# Shaping a helical minibinder against a Brevibacillus spore coat protein

The target is a spore coat protein from Brevibacillus, possibly a single domain of it, and the starting design is a 71-residue minibinder.

Target sequence: MNTQKASERYEHLIDEEDHLVAQIETYNQMIESTLTYAYTNASNLHLETLKDVLTDIHHKNQQAQLQLLHVKLEKNTLAHRLKYANNSNAPSSA

Starting design: SSEEEERQELLEVLMEFFQTVAEEIDRYAEALEDLEGGDEEDEAIMEVFEEILKSYVQMAKFVMKAIKALQ

Predicted starting complex, target first:
């Protein structure tokens, strides 16, 4: 992969990272809100529905966290490659 | 009473969910221990695993808050 393609991939990974971070934060807020609703309305709950909702949001959160792990690791690798490439090609500053 | 039975059933659901999250915390804690003392790539993986672990610890705290509110 050449330096221009690596730089373009790096910027795409930054965008993807931002998306996943926002997604994970939303899932965490939904879980917290669902838990708050549950203990506030304990006597009027369909518990199977509550369990399904918590499980589904948690599963989606787990998948997003794993995607973010891979994005961050690839981003770190490309950042290292781009730093090395820039040092090799960087003109001397006067 | 019926309200007490419903509350106890909800506690059981929340305790089960807490155990699911706690098992994930344990898995990431073990993975971090296995990576300790590794090379630079292992350190990068550890930093991300630490972030994931913190997220699940925060989730476990939300669940415990709900459990305590019912007790």
């Amino acid at each position: 992969m050449n330096t221009q393609k690596a730089s373009e991939r790096y910027e795409h990974l930054i965008d993807e990272e931002d998306h996943l971070v926002a997604q994970i934060e939303t899932y965490n807020q939904m879980i917290e809100s669902t838990l708050t609703y549950a203990y506030t309305n304990a006597s009027n709950l369909h518990l199977e529905t509550l369990k399904d909702v918590l499980t589904d949001i948690h599963h989606k959160n787990q998948q997003a966290q794993l995607q973010l792990l891979h994005v961050k690791l690839e981003k770190n690798t490309l950042a290292h490659r781009l730093k090395y490439a820039n040092n090799s090609n960087a003109p001397s500053s006067a | 009473s019926s309200e007490e039975e419903e509350r106890q059933e909800l506690l059981e659901v929340l305790m089960e969910f807490f155990q699911t999250v706690a098992e994930e915390i344990d898995r990431y804690a073990e993975a971090l221990e296995d990576l300790e003392g590794g090379d630079e790539e292992d350190e990068a993986i550890m930093e991300v695993f630490e972030e994931i672990l913190k997220s699940y610890v925060q989730m476990a705290k939300f669940v415990m808050k709900a459990i305590k509110a019912l007790q």

All structures here are models, and every statement about binding is a computed prediction rather than a measurement.

The binder lays two helices against a largely helical surface. On helix 1, L10 rests against target A38, A42, L45 and L47, while V13 and E16 meet target K51. F17 covers target L54 and H58, and E24 hydrogen-bonds to target H58 and Q62.

On helix 2, I45, V48 and F49 occupy the patch around target L69 and L73. E51 forms a salt bridge with target K72, and S55 a hydrogen bond with target Q65. Y56, M59 and F62 span target H58, I31 and E32, and A66, A69 and L70 gather at target Y39.

Mutations always refer to the binder. Each design is built from and compared with the reference, the best design so far, which is initially the starting design.

## 1. E9M and L10I

With E9M and L10I, predicted binding is greatly diminished. No reliable placement emerges, so the mutations are dropped. E9 only grazes target L47 in the reference, but L10 nestles among nonpolar residues, where isoleucine's branching near the backbone may fit poorly.

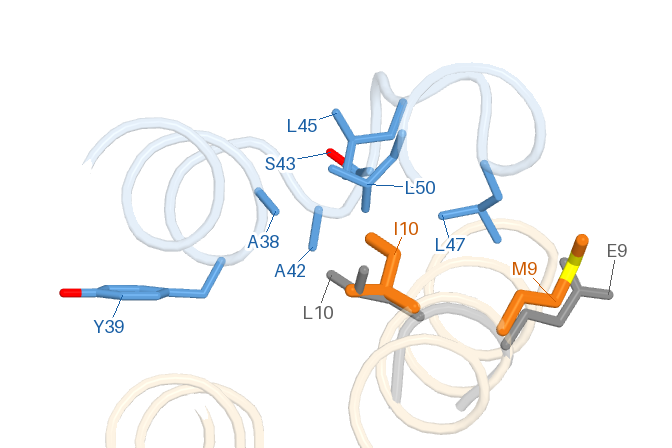
L10I and E9M, overlaid on the earlier pose near target A38, A42, L45 and L47, with old side chains gray, new ones orange and target residues blue. In every panel, a dashed line is a polar contact in that particular model; the discussion ignores those that don't recur across predictions.

## 2. E16Y, I45L and V48Y

Placed in the reference, E16Y, I45L and V48Y seem highly unfavorable to predicted binding. L45 still touches target L73, and Y48 adds contact with target L68 and a hydrogen bond to the Q65 backbone. However, Y16 cannot maintain the salt bridge to target K51, and S55 loses its hydrogen bond. These polar losses may outweigh the extra packing.

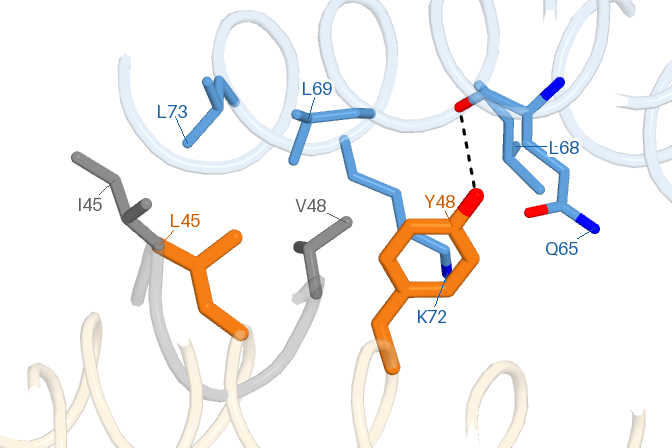
V48Y and I45L beside target Q65, L68, L69, K72 and L73.

## 3. E9L, F62Q and L70F

When E9L, F62Q and L70F are modeled, the complex is severely destabilized. The binder finds no dependable position. Glutamine removes the ring lying against target E32, and phenylalanine adds bulk where L70 meets target Y39, but their effects cannot be separated from that of E9L.

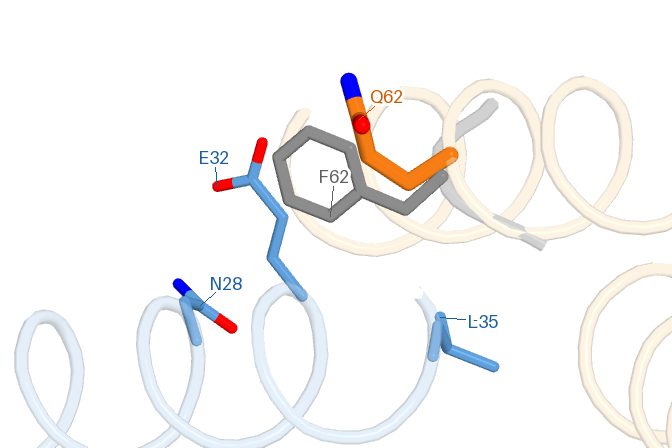
F62Q, overlaid on the earlier pose near target N28, E32 and L35.

## 4. F49W and K65Y

The F49W and K65Y mutant looks like a step backward in predicted binding. W49 reaches target L66 as well as L69, and Y65 leans on target Y39, which K65 only brushes. S55 again loses its hydrogen bond to target Q65, so the larger rings may come at the expense of fit nearby.

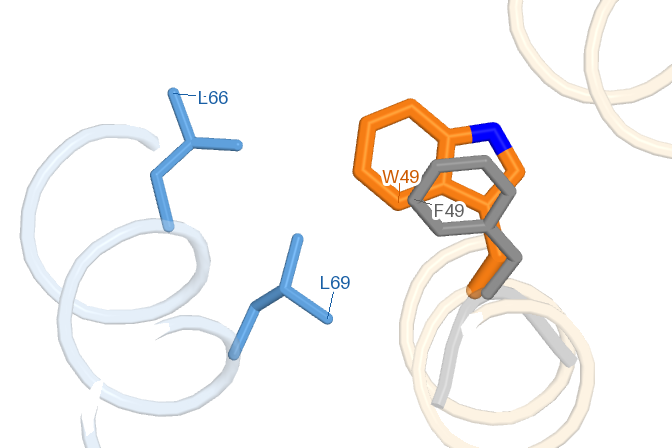
F49W against target L66 and L69.

## 5. V13I, V21A and E36T

The mutant carrying V13I, V21A and E36T has sharply diminished predicted binding. It docks differently, with position 13 leaving target K51 for K72, L73 and N76. V21 scarcely touches target H58 and the loop residue E36 has no lasting contact, so the original contacts do not explain the move.

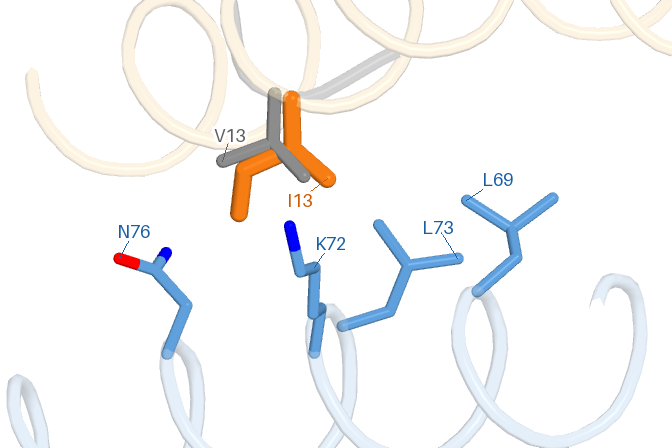
V13I near target K72, L73 and N76, with the old binder overlaid on the new pose.

## 6. E6K, V13I and T20L

In the reference, E6K, V13I and T20L appear favorable to predicted binding, and this design becomes the new reference. Where E6 skims target A42 and S43, K6 hydrogen-bonds to the backbone of target L45 and lies along L47. Lysine suits such a site, with an amine for a backbone carbonyl and a nonpolar stem for leucine.

I13 adds target L47 to its K51 contact, and L20 packs against target H58 more fully than threonine, although L10 loses target A42 and L45. No single mutation can be credited, and V13I evidently fares differently with different partners.

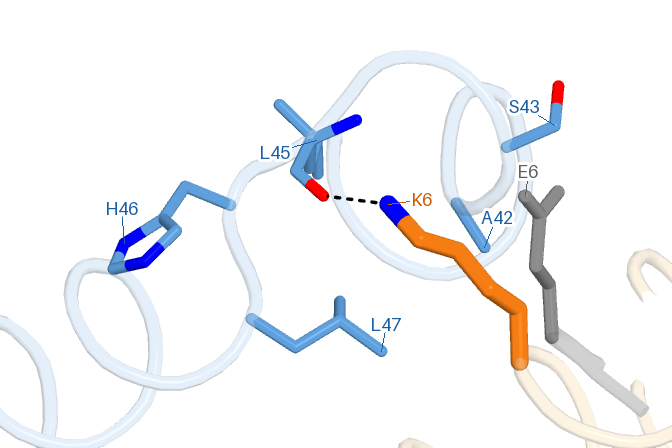
E6K beside target A42, S43, L45, H46 and L47.

## 7. K6E, L14P and I52V

Modeling K6E, L14P and I52V strongly destabilizes the complex. No convincing pose remains. Glutamate cannot donate the hydrogen bond to the target L45 backbone, valine shortens a side chain resting on target L69, and proline probably disrupts helix 1.

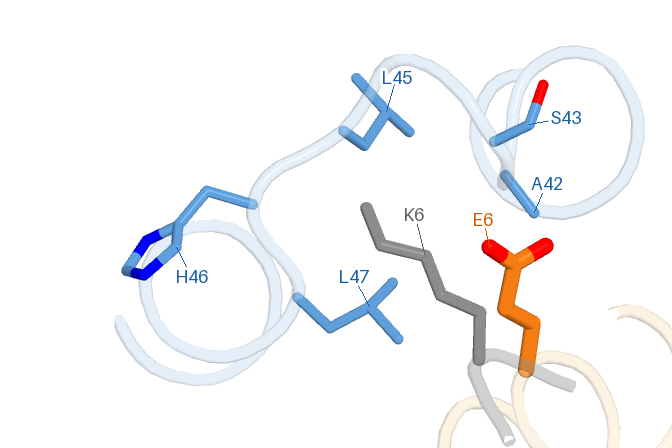
K6E near target S43, L45 and L47.

## 8. E9W, E51M and A69G

The E9W, E51M and A69G mutant looks like a major setback for predicted binding. Its placement is uncertain. Tryptophan may crowd target L47, methionine gives up the salt bridge to target K72, and glycine removes the methyl group against target Y39 while possibly loosening helix 2.

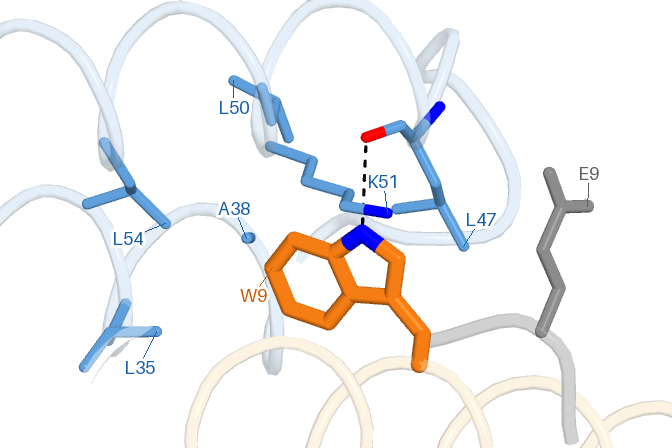
E9W near target L47, L50, K51 and L54.

## 9. L10F, F17M and R27Y

With L10F, F17M and R27Y, binding is predicted to fall steeply. F10 leaves target L47 and spreads across L35, A38, Y39, A42 and L50, while binder A66 loses target Y39. M17 keeps the same partners, target I31, L54 and H58, and Y27 makes no lasting contact. As in design 1, the result is consistent with a site shaped for leucine at position 10, though neither design isolates it.

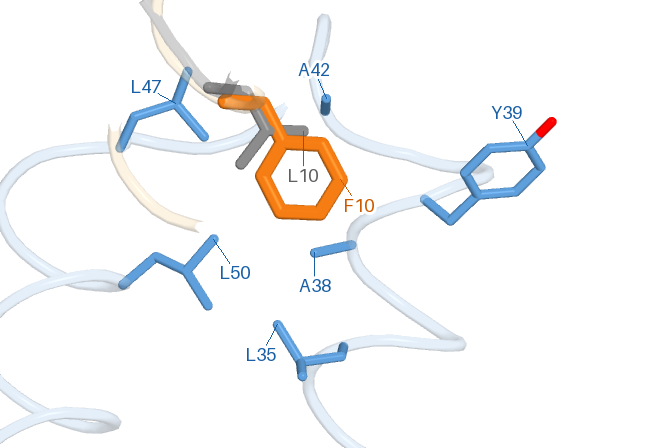
L10F among target L35, A38, Y39, A42, L47 and L50.

## 10. K6M, E24N and Y28M

K6M, E24N and Y28M seem very unfavorable to predicted binding. The model cannot settle on a pose. M6 lacks the amine that bonds to the target L45 backbone, and N24 may be too short to reach target Q62. Y28 has only marginal contact with target L66 and L69 to lose.

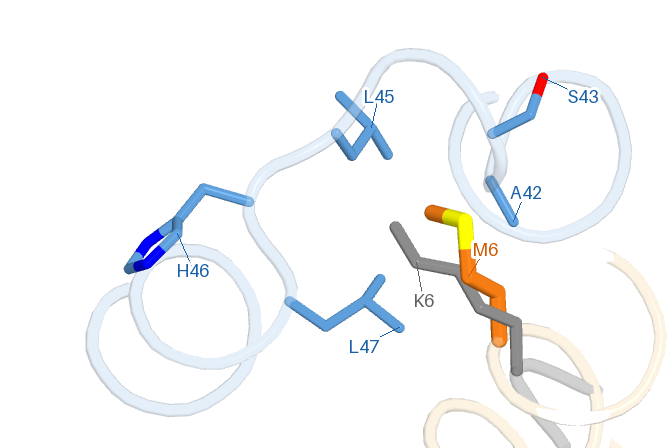
K6M near target A42, S43, L45 and L47.

## 11. F49K and S55I

When F49K and S55I are modeled, the complex is greatly destabilized. Again there is no trustworthy pose. Both mutations plausibly mismatch their surroundings: lysine brings a charge to the hydrophobic target L69, and isoleucine removes the hydroxyl that bonds to target Q65.

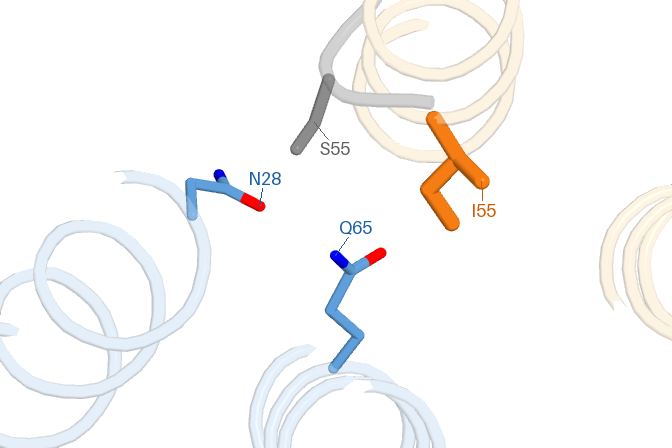
S55I near target N28 and Q65.

## 12. Y28D and F62H

The Y28D and F62H mutant looks about even in predicted binding, and the reference stands. D28 makes no persistent contact. H62 gives up target L35 but stays against E32 and hydrogen-bonds to it, as a polar ring can. That bond may offset lost packing, including L20 on target H58 and I52 on target L69.

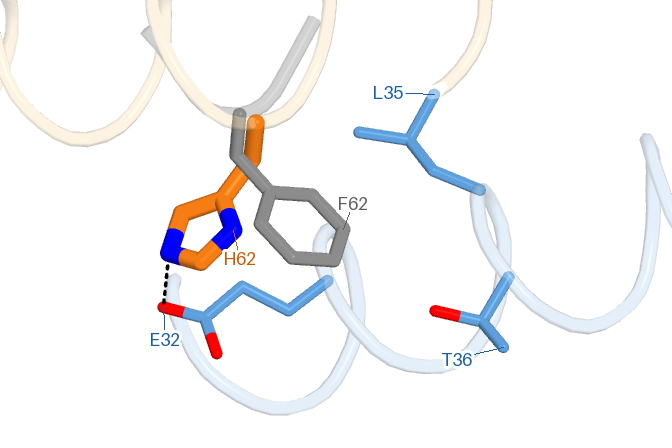
F62H beside target E32, L35 and T36.

## 13. E51D and M59F

With E51D and M59F, predicted binding is diminished. D51 retains the salt bridge to target K72. F59 keeps target I31 but trades N28 for H58, while binder F17 loses target I31 and H58, and L20 also loses H58. The rigid ring may displace neighbors that flexible methionine accommodates.

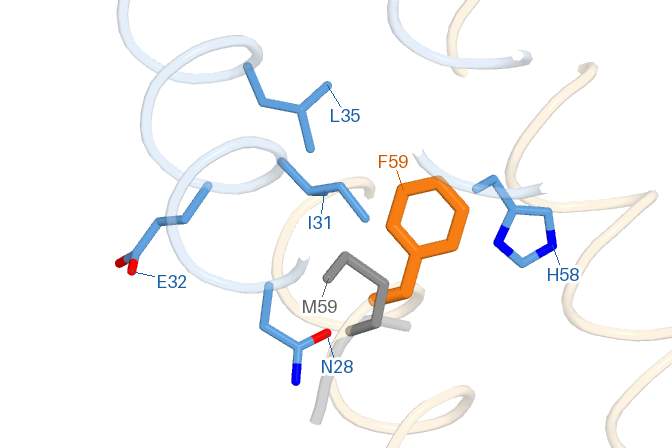
M59F among target N28, I31 and H58.

## 14. E24F, F62A and L70V

Introduced together, E24F, F62A and L70V appear markedly unfavorable to predicted binding. F24 still touches target Q62 but cannot hydrogen-bond to it. A62 keeps target E32 and loses L35, and the smaller V70 stays on target Y39. A lost polar bond combined with thinner packing could account for the decline.

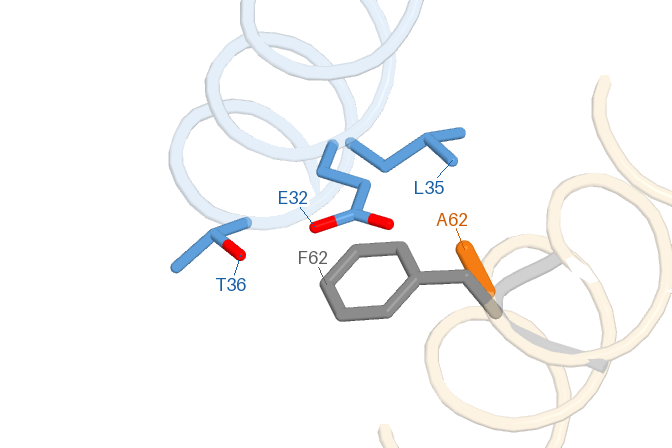
F62A beside target E32, L35 and T36.

## 15. K6E and E24F

Modeled with K6E and E24F, the complex is heavily destabilized. It has no well-defined pose. The mutations remove the groups that hydrogen-bond to the target L45 backbone and to target Q62. Both E6 and F24 occur in earlier designs that dock, so losing these anchors together may be what matters.

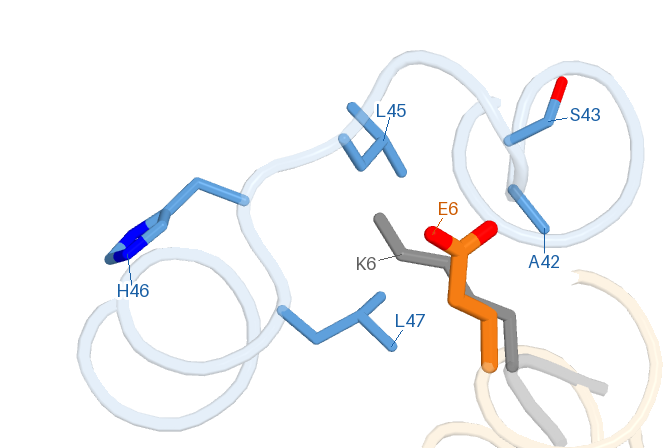
K6E beside target S43, L45, H46 and L47.

## 16. V21T and F62A

The V21T and F62A mutant looks like a loss in predicted binding. T21 gives up a faint contact with target H58, and A62 now hardly reaches target E32 and L35. Since histidine is tolerated in design 12, position 62 may need the bulk of a ring, although V21T could contribute.

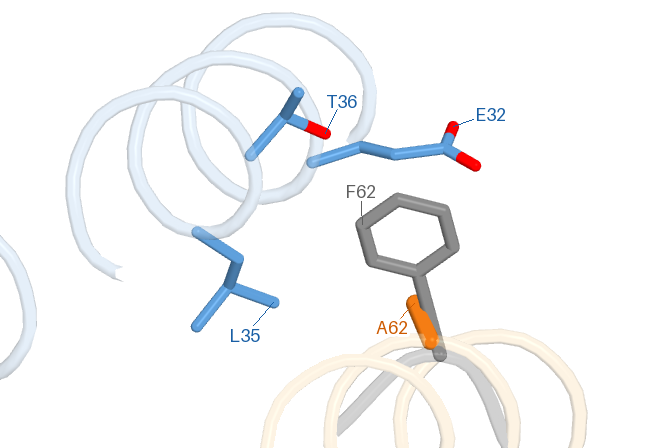
F62A near target E32 and L35.

## 17. V48Y, F49L and Y56A

The mutant with V48Y, F49L and Y56A has reduced predicted binding. Y48 again gains target L68 and the Q65 backbone, but L49 and A56 make no sustained contact. Binder I52 also leaves target L69, and E51 loses its salt bridge to target K72. The tyrosine apparently cannot make up for these losses.

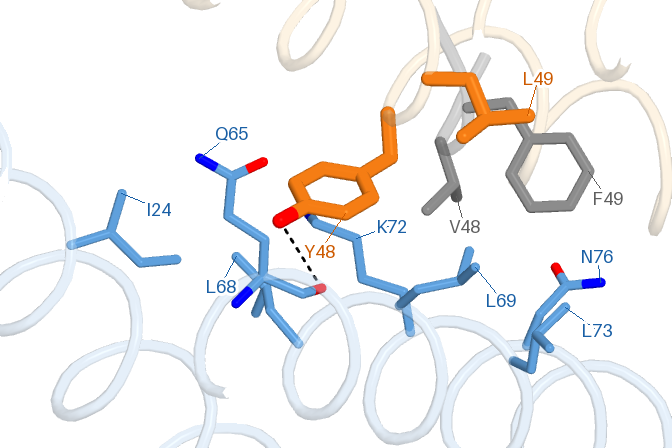
V48Y and F49L near target Q65, L68, L69 and K72.

## 18. V48E and A69E

V48E and A69E seem favorable to predicted binding, and this design becomes the reference. E48 preserves valine's packing on target L69 and K72 and adds a salt bridge to K72, while E69 stays against target Y39. Glutamate's methylene groups can cover nonpolar surface while its charge reaches a lysine. The new bridge is a plausible source of the gain, though the mutations are not tested separately.

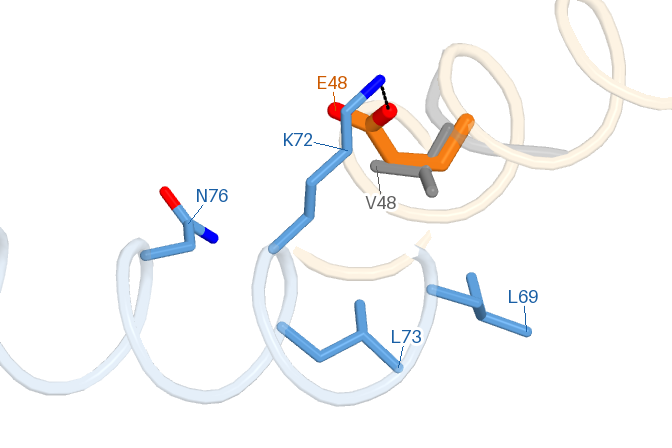
V48E beside target L69, K72, L73 and N76.

## 19. E33D, E41N and E51R

When E33D, E41N and E51R are modeled, the stability of the complex is essentially unaffected, and the reference stands. Positions 33 and 41 have no regular target contact before or after. E51 only grazes target K72 in this reference, where E48 supplies the bridge. R51 hydrogen-bonds to target Q65 but brings a positive charge near K72, and these effects may cancel.

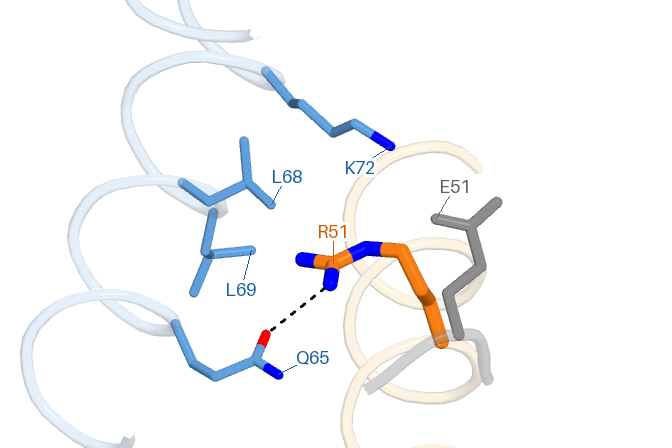
E51R near target Q65, L68, L69 and K72.

## The final design and what the target favors

The best design overall is design 18, which carries E6K, V13I, T20L, V48E and A69E. It is predicted to bind better than the starting design, with a confidently modeled interface.

Final design: SSEEEKRQELLEILMEFFQLVAEEIDRYAEALEDLEGGDEEDEAIMEEFEEILKSYVQMAKFVMKAIKELQ

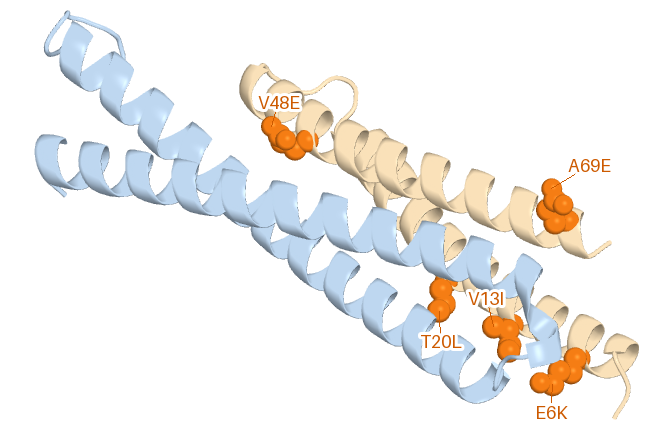
The final complex, with the target pale blue, the binder pale orange and side chains that differ from the start as orange spheres.

Because every design combines mutations, preferences at single positions remain inferences. On helix 1, the predictions favor lysine at 6 for the target L45 backbone, with leucine at 10 and isoleucine at 13 around target L47. Hydrophobic F17 and L20 cover target I31, L54 and H58, flanked by glutamates at 16 and 24 for target K51 and Q62.

On helix 2, they favor glutamate at 48 for target K72, with hydrophobic F49 and I52 over target L69. Flexible methionine suits position 59 near target N28 and I31, and a ring, phenylalanine or possibly histidine, suits position 62 at target E32. A66, E69 and L70 complete the interface at target Y39.

The predictions disfavor removing the polar anchors of helix 1, shrinking the rings at 49 and 62, and placing proline or glycine in the helices. Designs with larger aromatics at 9, 10, 48, 49, 59 or 70 also fare worse, even where contacts are added. The modeled surface appears to prefer closely fitted hydrophobic side chains bordered by well-matched charges and hydrogen bonds.